The starting design was a nanobody (VHH) modelled against a LicD/FKTN/FKRP nucleotidyltransferase domain-containing protein from Bacteroides, where it sat on a largely hydrophobic patch of helices, strands and loops. All structures and binding outcomes here are predictions, with no affinity measurements behind them.

Starting nanobody: QVQLQESGGGLVQAGGSLRLSCAASGSITFILVAGWYRQAPGKQREFVAISLGAFAEYAGSVKGRFTISRDNAKNTVYLQMNSLEPEDTAVYYCNVFYRGQHYWGQGTQVTVSA

Target, possibly a single domain of the protein: MELSKTEAIFRKEMHEKLENDFNEFVCYQKLVLDTLNAFHNVCIQSHIDYYLAYGTLLGAIRDKGQIPWDYDVDLWVKYEDVERLISALDENLPEDYYYVTRYKSKKHRHFMMRIAPKGYSSEVLHVDVFWLWGAPSSPIKLKRMKQLYNKCKVWGLWKLCPIKYLEWRQGKPQRLYARFKKEVMSFVPIWYVDGLQKKAVSLAENDTPFYIDEYGLLLEKNFLIVLIW

Here is the predicted structure of the unmutated complex.
């Protein structure tokens, strides 16, 4: 089971709640866009490139640069810039906002970074910052990196995600299966799961023509140069 | 510089299926962002589907019925259209976004009879 399936169910429940209250939807959208602006200003000050990602990117391309997404703002940042970005956020992120990474909070189950306004949980309202790694040129290393990343996400899900989100599979409750698998995962230390991500990242090669993300999407580096503008 | 050629259109009865193809040629090495648009007689061109690799988004009117896909070894983008309705009748255009520019095909006619 992919980590994104359980997250998708949680996000679906949240989005359904917002769709039933137009005023709350408008407030939510404004808070997300204000959060993006705060992140943008930090990046501009420190000359850190970020790129629109996934649905945010496609919306911008389709809609002449306007970001149309109601609930999701997804960005890419090159992993080689991660330490500079963290330093810039620590120095310049306004006090009304915070960020989370796995290394700052062991309860943050995602390997990407989230930026959120204070007063809101980063699981409820956020801007997502996903990493881009240099894709290895070897097909064997590339496959291994994807497998390690997927294993890290799946095992992280079973280790860290609340049981109620794990009980739904294929549209039917599977409580006994979920409880059994959660019990088995109790024997896996969290540092092993964290180690899988580190091992996957160690396969990255910065001098190749492609970036790769945590989903295995390959992006030609020249494509990102055009996207900055 | 980049040329797109659509194929696979035609006449089909309501409830039927068609698969559109869009072959890219010229100075393009890798299709990352591609999409489909359509224009019915007397209407403005409208969005149908767009993809980034395997990630895709659809217009609400076609979601669940249409699927965009691609084969980068062949530089080809596909649109699988199922459960077709007369309202899907239009000229369908392939679009590739490459190096900051939109490239368009000539279009292929799809006609859905009641």
């Amino acid at each position: 089971m992919e980590l994104s399936k359980t997250e998708a169910i949680f996000r679906k429940e949240m989005h359904e709640k917002l769709e039933n209250d137009f005023n709350e939807f408008v407030c939510y959208q404004k808070l997300v866009l204000d959060t993006l602006n705060a992140f943008h200003n930090v990046c501009i000050q420190s000359h850190i490139d970020y790129y629109l990602a996934y649905g945010t990117l496609l919306g911008a391309i389709r809609d002449k640069g306007q970001i149309p997404w109601d609930y999701d703002v997804d960005l890419w940042v090159k992993y080689e810039d991660v330490e500079r970005l963290i330093s810039a956020l620590d120095e310049n992120l306004p006090e009304d906002y915070y960020y989370v990474t796995r290394y700052k909070s062991k309860k943050h189950r995602h390997f990407m970074m989230r930026i959120a306004p204070k007063g809101y949980s980063s699981e409820v309202l956020h801007v997502d910052v996903f990493w881009l790694w240099g894709a290895p040129s070897s097909p064997i290393k590339l496959k291994r990196m994807k497998q390690l990343y997927n294993k890290c996400k799946v095992w992280g899900l079973w280790k860290l995600c609340p049981i109620k989100y794990l009980e739904w599979r294929q549209g039917k409750p599977q409580r006994l299966y979920a409880r059994f698998k959660k019990e088995v995962m109790s024997f896996v230390p969290i540092w092993y799961v964290d180690g899988l991500q580190k091992k996957a990242v160690s396969l990255a090669e910065n001098d190749t023509p492609f970036y790769i993300d945590e989903y295995g999407l390959l992006l030609e580096k020249n494509f990102l140069i055009v996207l900055i503008w | 510089q980049v040329q797109l050629q659509e194929s696979g259109g035609g006449l089909v009865q309501a409830g039927g299926s068609l698969r559109l193809s869009c072959a890219a040629s010229g100075s393009i090495t890798f299709i990352l962002v591609a999409g489909w648009y359509r224009q019915a007689p007397g209407k403005q061109r409208e969005f149908v589907a767009i993809s980034l690799g395997a990630f895709a988004e659809y217009a609400g009117s076609v979601k669940g019925r249409f699927t965009i896909s691609r084969d980068n070894a062949k530089n080809t983008v596909y649109l699988q259209m199922n459960s077709l309705e007369p309202e899907d009748t239009a000229v369908y255009y392939c679009n590739v976004f490459y190096r900051g520019q939109h490239y368009w095909g000539q279009g292929t006619q799809v006609t859905v009879s009641a």

Residues are numbered sequentially along each chain, not by an antibody scheme. In CDR1, binder Phe30 rested on target Phe210, Leu32 on Phe223, and Val33 against Leu58, Ile61 and Phe223. In CDR2, binder Leu52 sat among target Tyr54, Leu57, Leu58, Trp76 and Leu217, while binder Ile50, Phe55 and Glu57 also met Leu58. Target Arg62 formed a salt bridge with binder Glu57 and lay against framework Phe47. From CDR3, Phe97 covered target Ile61 and Phe223. Each mutant carried substitutions in the binder and was compared with the reference, the best design up to that point.

L32N was predicted to bind far better than the starting design and became the reference. Leucine at this CDR1 position had only leaned on target Phe223. Asparagine kept that contact and added a hydrogen bond to the backbone of target Glu220, which suggests that the site rewarded a polar group able to pair with the main chain. Elsewhere, binder Phe30 gained contact with target Leu218, and binder Leu52 lost target Leu57.

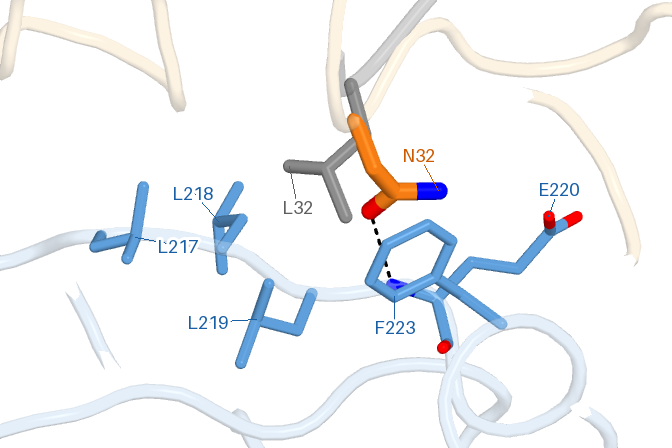
L32N beside target Leu217, Leu218, Leu219, Glu220 and Phe223, with the old side chain in gray, the new one in orange and target residues in blue. In every panel, a dashed line is a polar contact in that particular model; some don't hold up in repeat predictions, and the text doesn't count them.

R99I left predicted binding essentially unchanged and was not kept. In CDR3, arginine had lain against target Asn222, whereas isoleucine met target Val226, and binder Asn32 gained a further hydrogen bond to target Glu220. Trading a polar neighbor for a hydrophobic one apparently brought no net benefit.

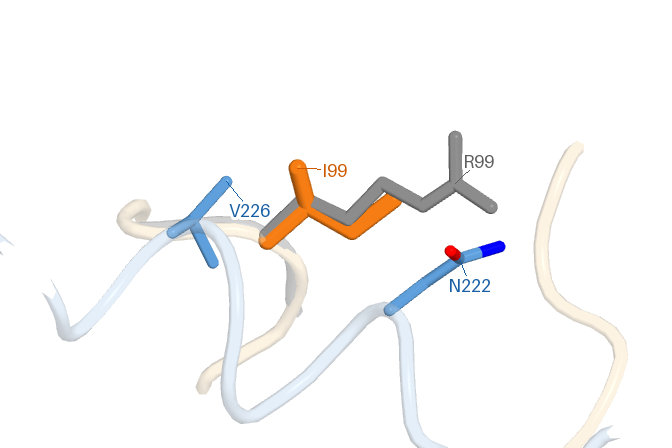
R99I with target Asn222 and Val226.

E57N was strongly disfavored by the calculation. Binder Glu57 had rested on target Leu58 and paired with Arg62, and the mutant could not be placed reliably on the target. Asparagine is shorter and neutral, so loss of the salt bridge was the likely cause.

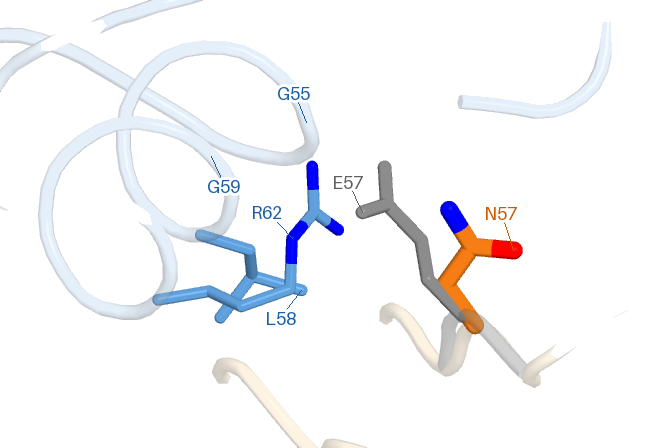
E57N overlaid on the reference pose, with target Gly55, Leu58, Gly59 and Arg62.

With F97M, predicted binding was reduced. The binder's phenylalanine had spanned target Ile61 and Phe223, but methionine held only Ile61, and binder Leu52 also lost target Tyr54. A flexible chain, although hydrophobic, seemed a poor replacement for a ring lying against another ring.

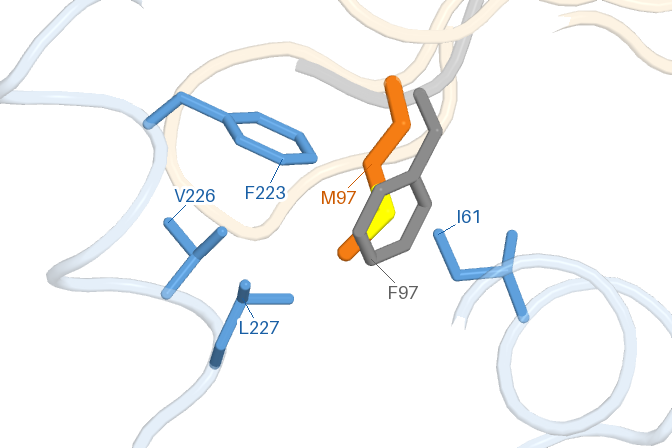
F97M with target Ile61, Phe223, Val226 and Leu227.

T29S was predicted to be tolerated, with no clear gain, so the reference kept threonine. Both residues hydrogen-bonded from CDR1 to target Glu220, suggesting that the methyl group of threonine contributed little.

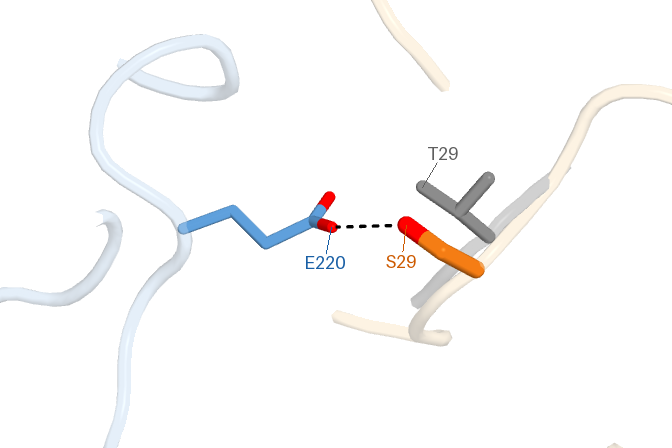
T29S with target Glu220.

The mutant combining T29S, N32L and L52Y was predicted to bind far worse, and it gave no dependable model of the complex. T29S had been neutral alone, but N32L undid the earlier gain by removing the side chain that bonded to the backbone of target Glu220. L52Y may have added crowding, since it put a large ring where leucine had fitted among target Tyr54, Leu58, Trp76 and Leu217. Its own share could not be separated.

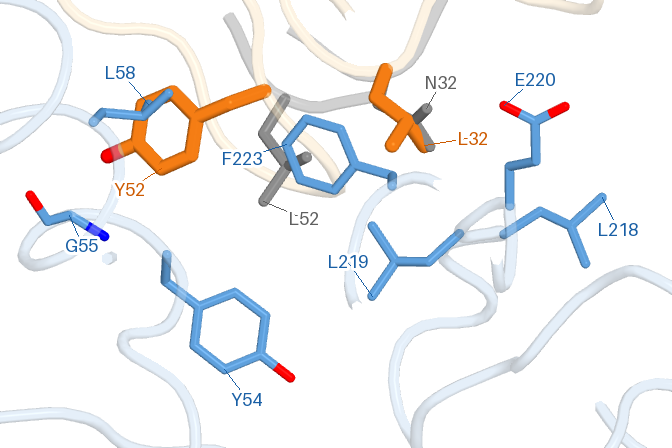
L52Y and N32L overlaid on the reference pose, with target Tyr54, Gly55, Leu58, Leu218, Leu219, Glu220 and Phe223.

Together, T29V, V33E and F55E were predicted to be severely damaging. In the reference, binder Thr29 bonded to target Glu220, Val33 sat against Leu58, Ile61 and Phe223, and Phe55 now lay on Tyr54 and Tyr215. The mutant removed a hydroxyl and brought carboxylates to largely nonpolar surfaces. The cost of burying charge is a plausible explanation, though the mutant's position was too uncertain to show new contacts.

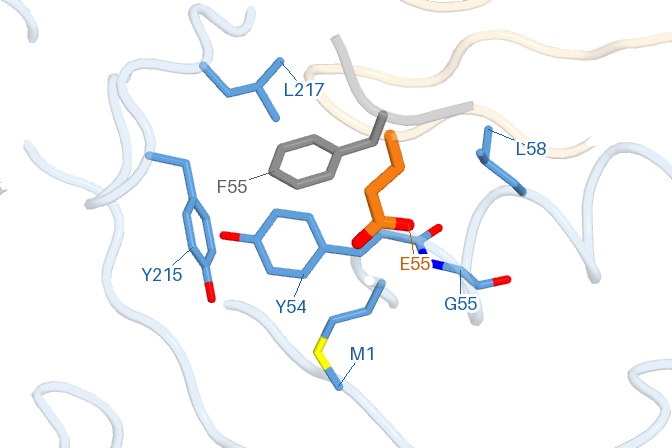
F55E overlaid on the reference pose, with target residues including Tyr54, Leu58, Tyr215 and Leu217.

Predicted binding was also sharply reduced by F30L, I50V and F97E in combination, with no well-defined complex. The first two shrank binder side chains that had touched the target, Phe30 at Phe210 and Leu218, and Ile50 at Leu58. The third replaced the ring on target Ile61 and Phe223 with a charge. Any of these losses of hydrophobic surface could have contributed.

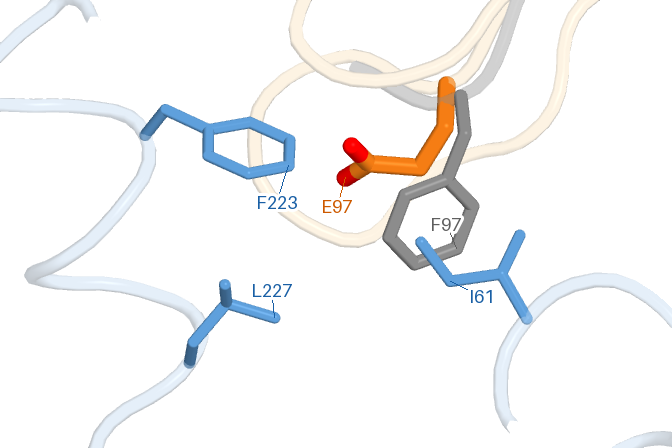
F97E overlaid on the reference pose, with target Ile61, Phe223 and Leu227.

F97R alone was heavily disfavored by the calculation, and the nanobody no longer had a convincing placement. Arginine offered a charged tip where phenylalanine had covered target Ile61 and Phe223. Taken with the milder loss from methionine, this suggested that the position needed a nonpolar side chain, preferably an aromatic one.

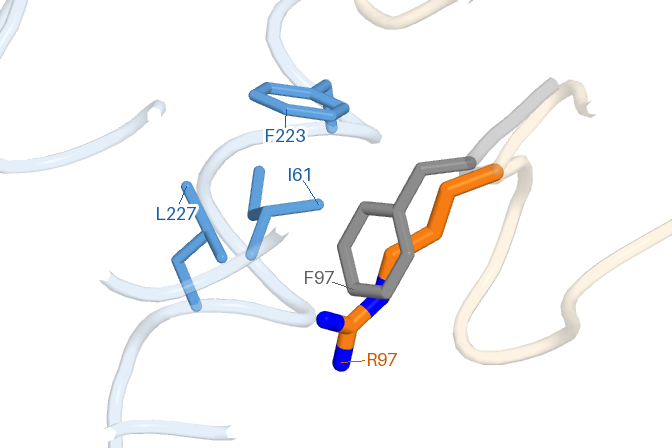
F97R overlaid on the reference pose, with target Ile61, Phe223 and Leu227.

A mutant carrying L52P, Y98A and H102M was predicted to bind much worse, and its contacts could not be assigned. In CDR3, Tyr98 had only grazed target Glu220, and His102 had just reached target Ile61, whereas binder Leu52 was lodged in the hydrophobic cluster around target Trp76. Proline would fill that space less well and constrain the CDR2 backbone, making it the leading suspect, although it was never tested alone.

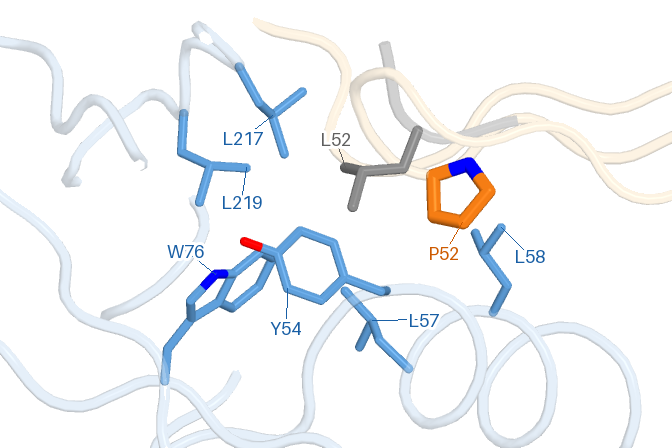
L52P overlaid on the reference pose, with target Tyr54, Leu57, Leu58, Trp76, Leu217 and Leu219.

V33M was predicted to be damaging. Methionine retained valine's contacts with target Leu58, Ile61 and Phe223 and also reached target Leu57. Its neighbors changed partners too: binder Ile50 gained target Arg62, and binder Leu52 gained target Leu57 and Phe223 but lost Tyr54. These mostly added contacts did not explain the result, though the longer chain may have disturbed an already snug fit.

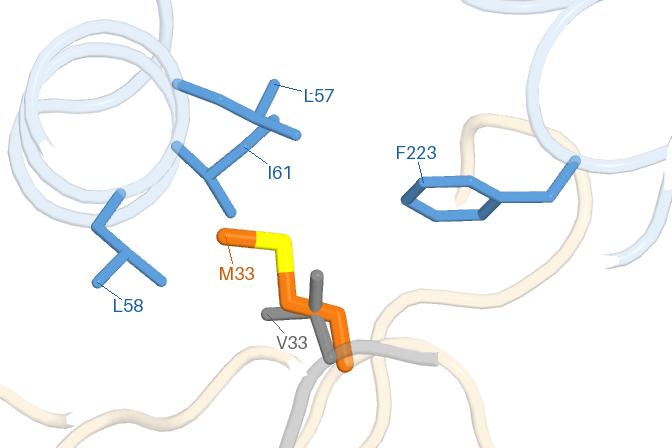
V33M with target Leu57, Leu58, Ile61 and Phe223.

F55Y improved predicted binding and joined L32N in the reference. The CDR2 phenylalanine had lain on target Tyr54 and Tyr215, while tyrosine settled against target Tyr54, Gly55 and Leu58. Binder Leu52 regained target Leu57 and binder His102 formed a hydrogen bond to the backbone of target Ile61, although binder Phe30 lost target Leu218. No hydrogen bond was seen for the new hydroxyl, so the benefit may have come from better seating of the ring and nearby loops.

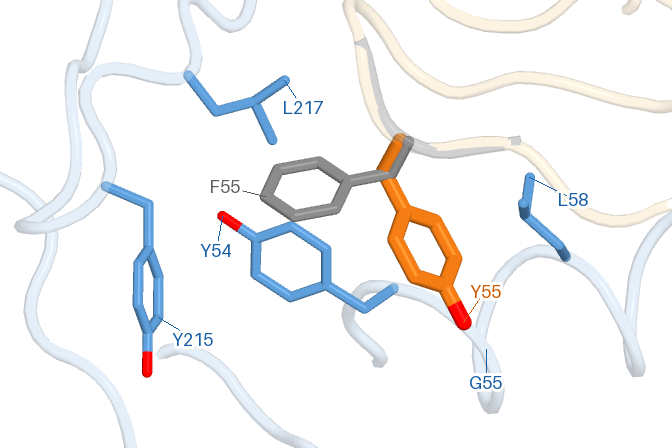
F55Y with target Tyr54, Gly55, Leu58, Tyr215 and Leu217.

The CDR3 substitutions Y98F, R99E and G100R were together favored by the calculation, and all three were carried forward. Binder Tyr98 and Arg99 had brushed target Glu220 and Asn222, respectively, and their replacements made no consistent contact. Binder Arg100 lightly touched target Leu224, Ile225 and Val226, where glycine had had no steady partner. The clearer changes were in CDR1: Phe30 recovered target Leu218, and Asn32 gained contact with target Leu219 and a further hydrogen bond to Glu220, while Thr29 lost its bond to that glutamate. The benefit may therefore have been indirect, and no single substitution could be credited.

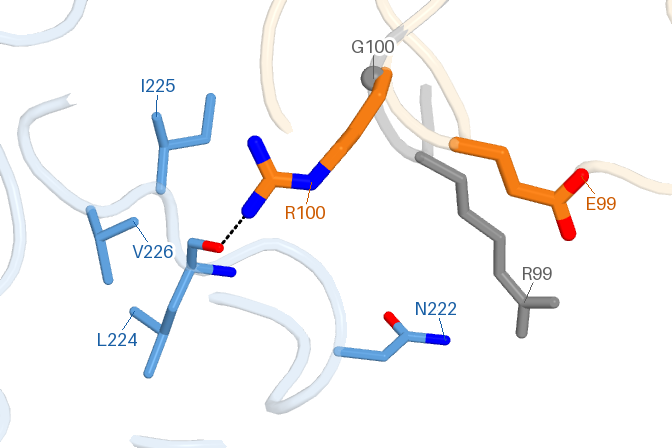
G100R and R99E with target Asn222, Leu224, Ile225 and Val226.

V33I was predicted to bind worse than this new reference. Like methionine, isoleucine reached target Leu57 while keeping Leu58, Ile61 and Phe223. That even one extra carbon was unfavorable suggested that valine already filled the available space.

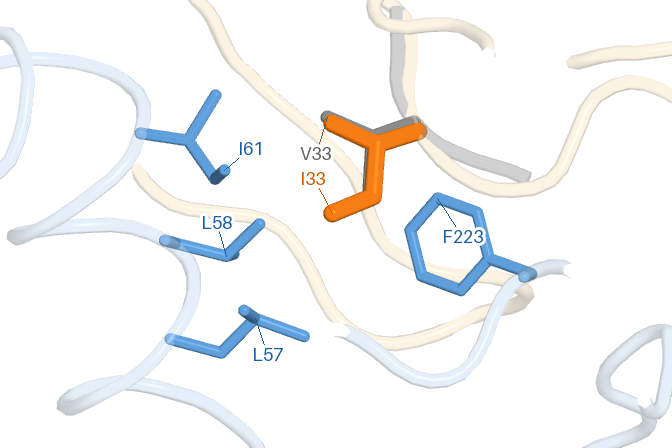
V33I with target Leu57, Leu58, Ile61 and Phe223.

The calculation disfavored N32V. Binder Asn32 had nestled against target Leu219, Glu220 and Phe223, hydrogen-bonding to both the backbone and the side chain of Glu220. Valine kept only the Phe223 contact, much like the original leucine. Both comparisons pointed to the hydrogen bonding of the amide as the advantage of asparagine.

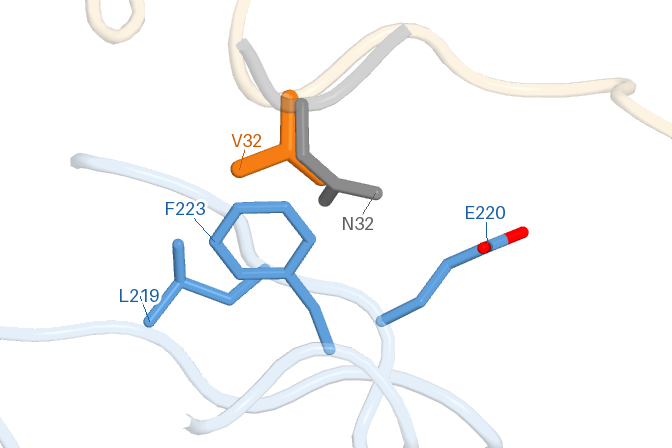
N32V with target Leu219, Glu220 and Phe223.

Combining V33Y, S51R and E57W greatly reduced predicted binding and left no trustworthy arrangement of the two proteins. Tyrosine brought a ring to the binder's Val33 site, where smaller enlargements had already been unfavorable. Arginine replaced a CDR2 serine that scarcely reached target Leu58, and tryptophan removed the charge that paired with target Arg62. Crowding and the lost salt bridge could both have played a part.

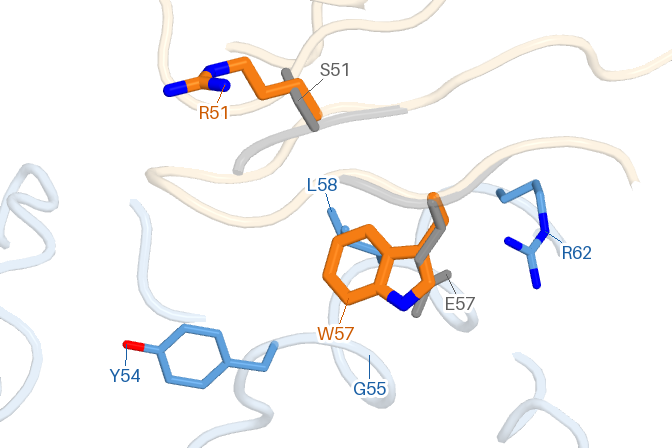
E57W and S51R overlaid on the reference pose, with target Tyr54, Gly55, Leu58 and Arg62.

E57L was predicted to be highly damaging, again without a reliable complex. Leucine could in principle have kept glutamate's contact with target Leu58 and avoided the like charge of nearby target Asp70, but it could not pair with Arg62. Since polar asparagine had also fared badly, the salt bridge appeared to outweigh any repulsion from Asp70.

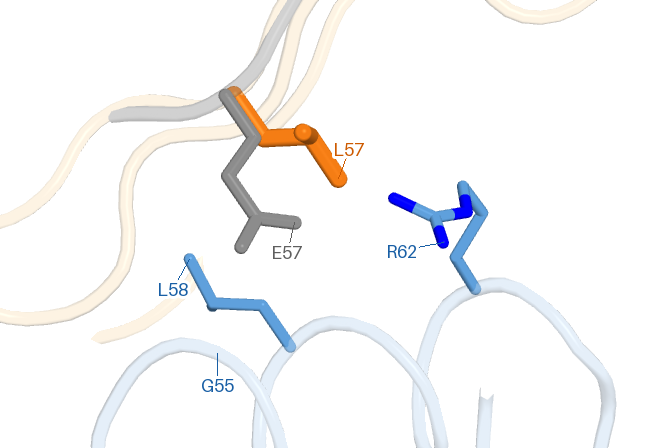
E57L overlaid on the reference pose, with target Gly55, Leu58 and Arg62.

The best design overall carried L32N, F55Y, Y98F, R99E and G100R. It was predicted to bind far better than the starting nanobody, and its interface was modelled with confidence.

Final sequence: QVQLQESGGGLVQAGGSLRLSCAASGSITFINVAGWYRQAPGKQREFVAISLGAYAEYAGSVKGRFTISRDNAKNTVYLQMNSLEPEDTAVYYCNVFFERQHYWGQGTQVTVSA

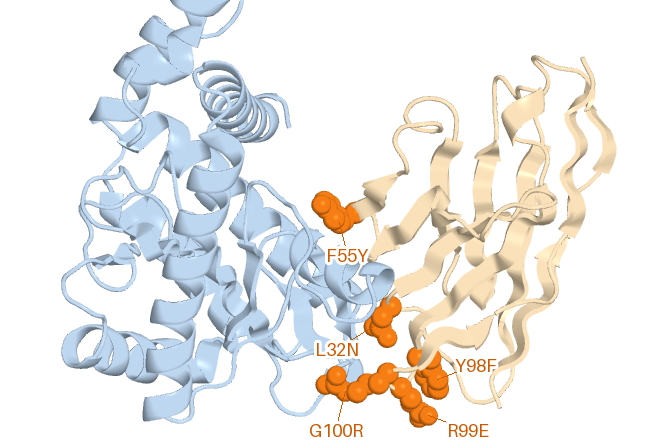
The whole final complex, with the target in pale blue, the binder in pale orange and the side chains that differ from the start as orange spheres.

Against this target, the predictions favored a closely fitted hydrophobic core over target Leu58, Ile61 and Phe223, flanked by polar anchors. Those anchors were binder Asn32, hydrogen-bonded to target Glu220, and binder Glu57, paired with target Arg62. In the binder's core, the preferred residues were a small valine at 33, an aromatic phenylalanine at 97, and tyrosine over phenylalanine at 55. Binder Phe30, Ile50 and Leu52 supplied further nonpolar contact, though they were changed only in combinations, while positions 29 and 98 to 100 allowed some variation. The predictions argued against enlarging residue 33, placing charge at 97, making residue 32 hydrophobic or removing the negative charge at 57.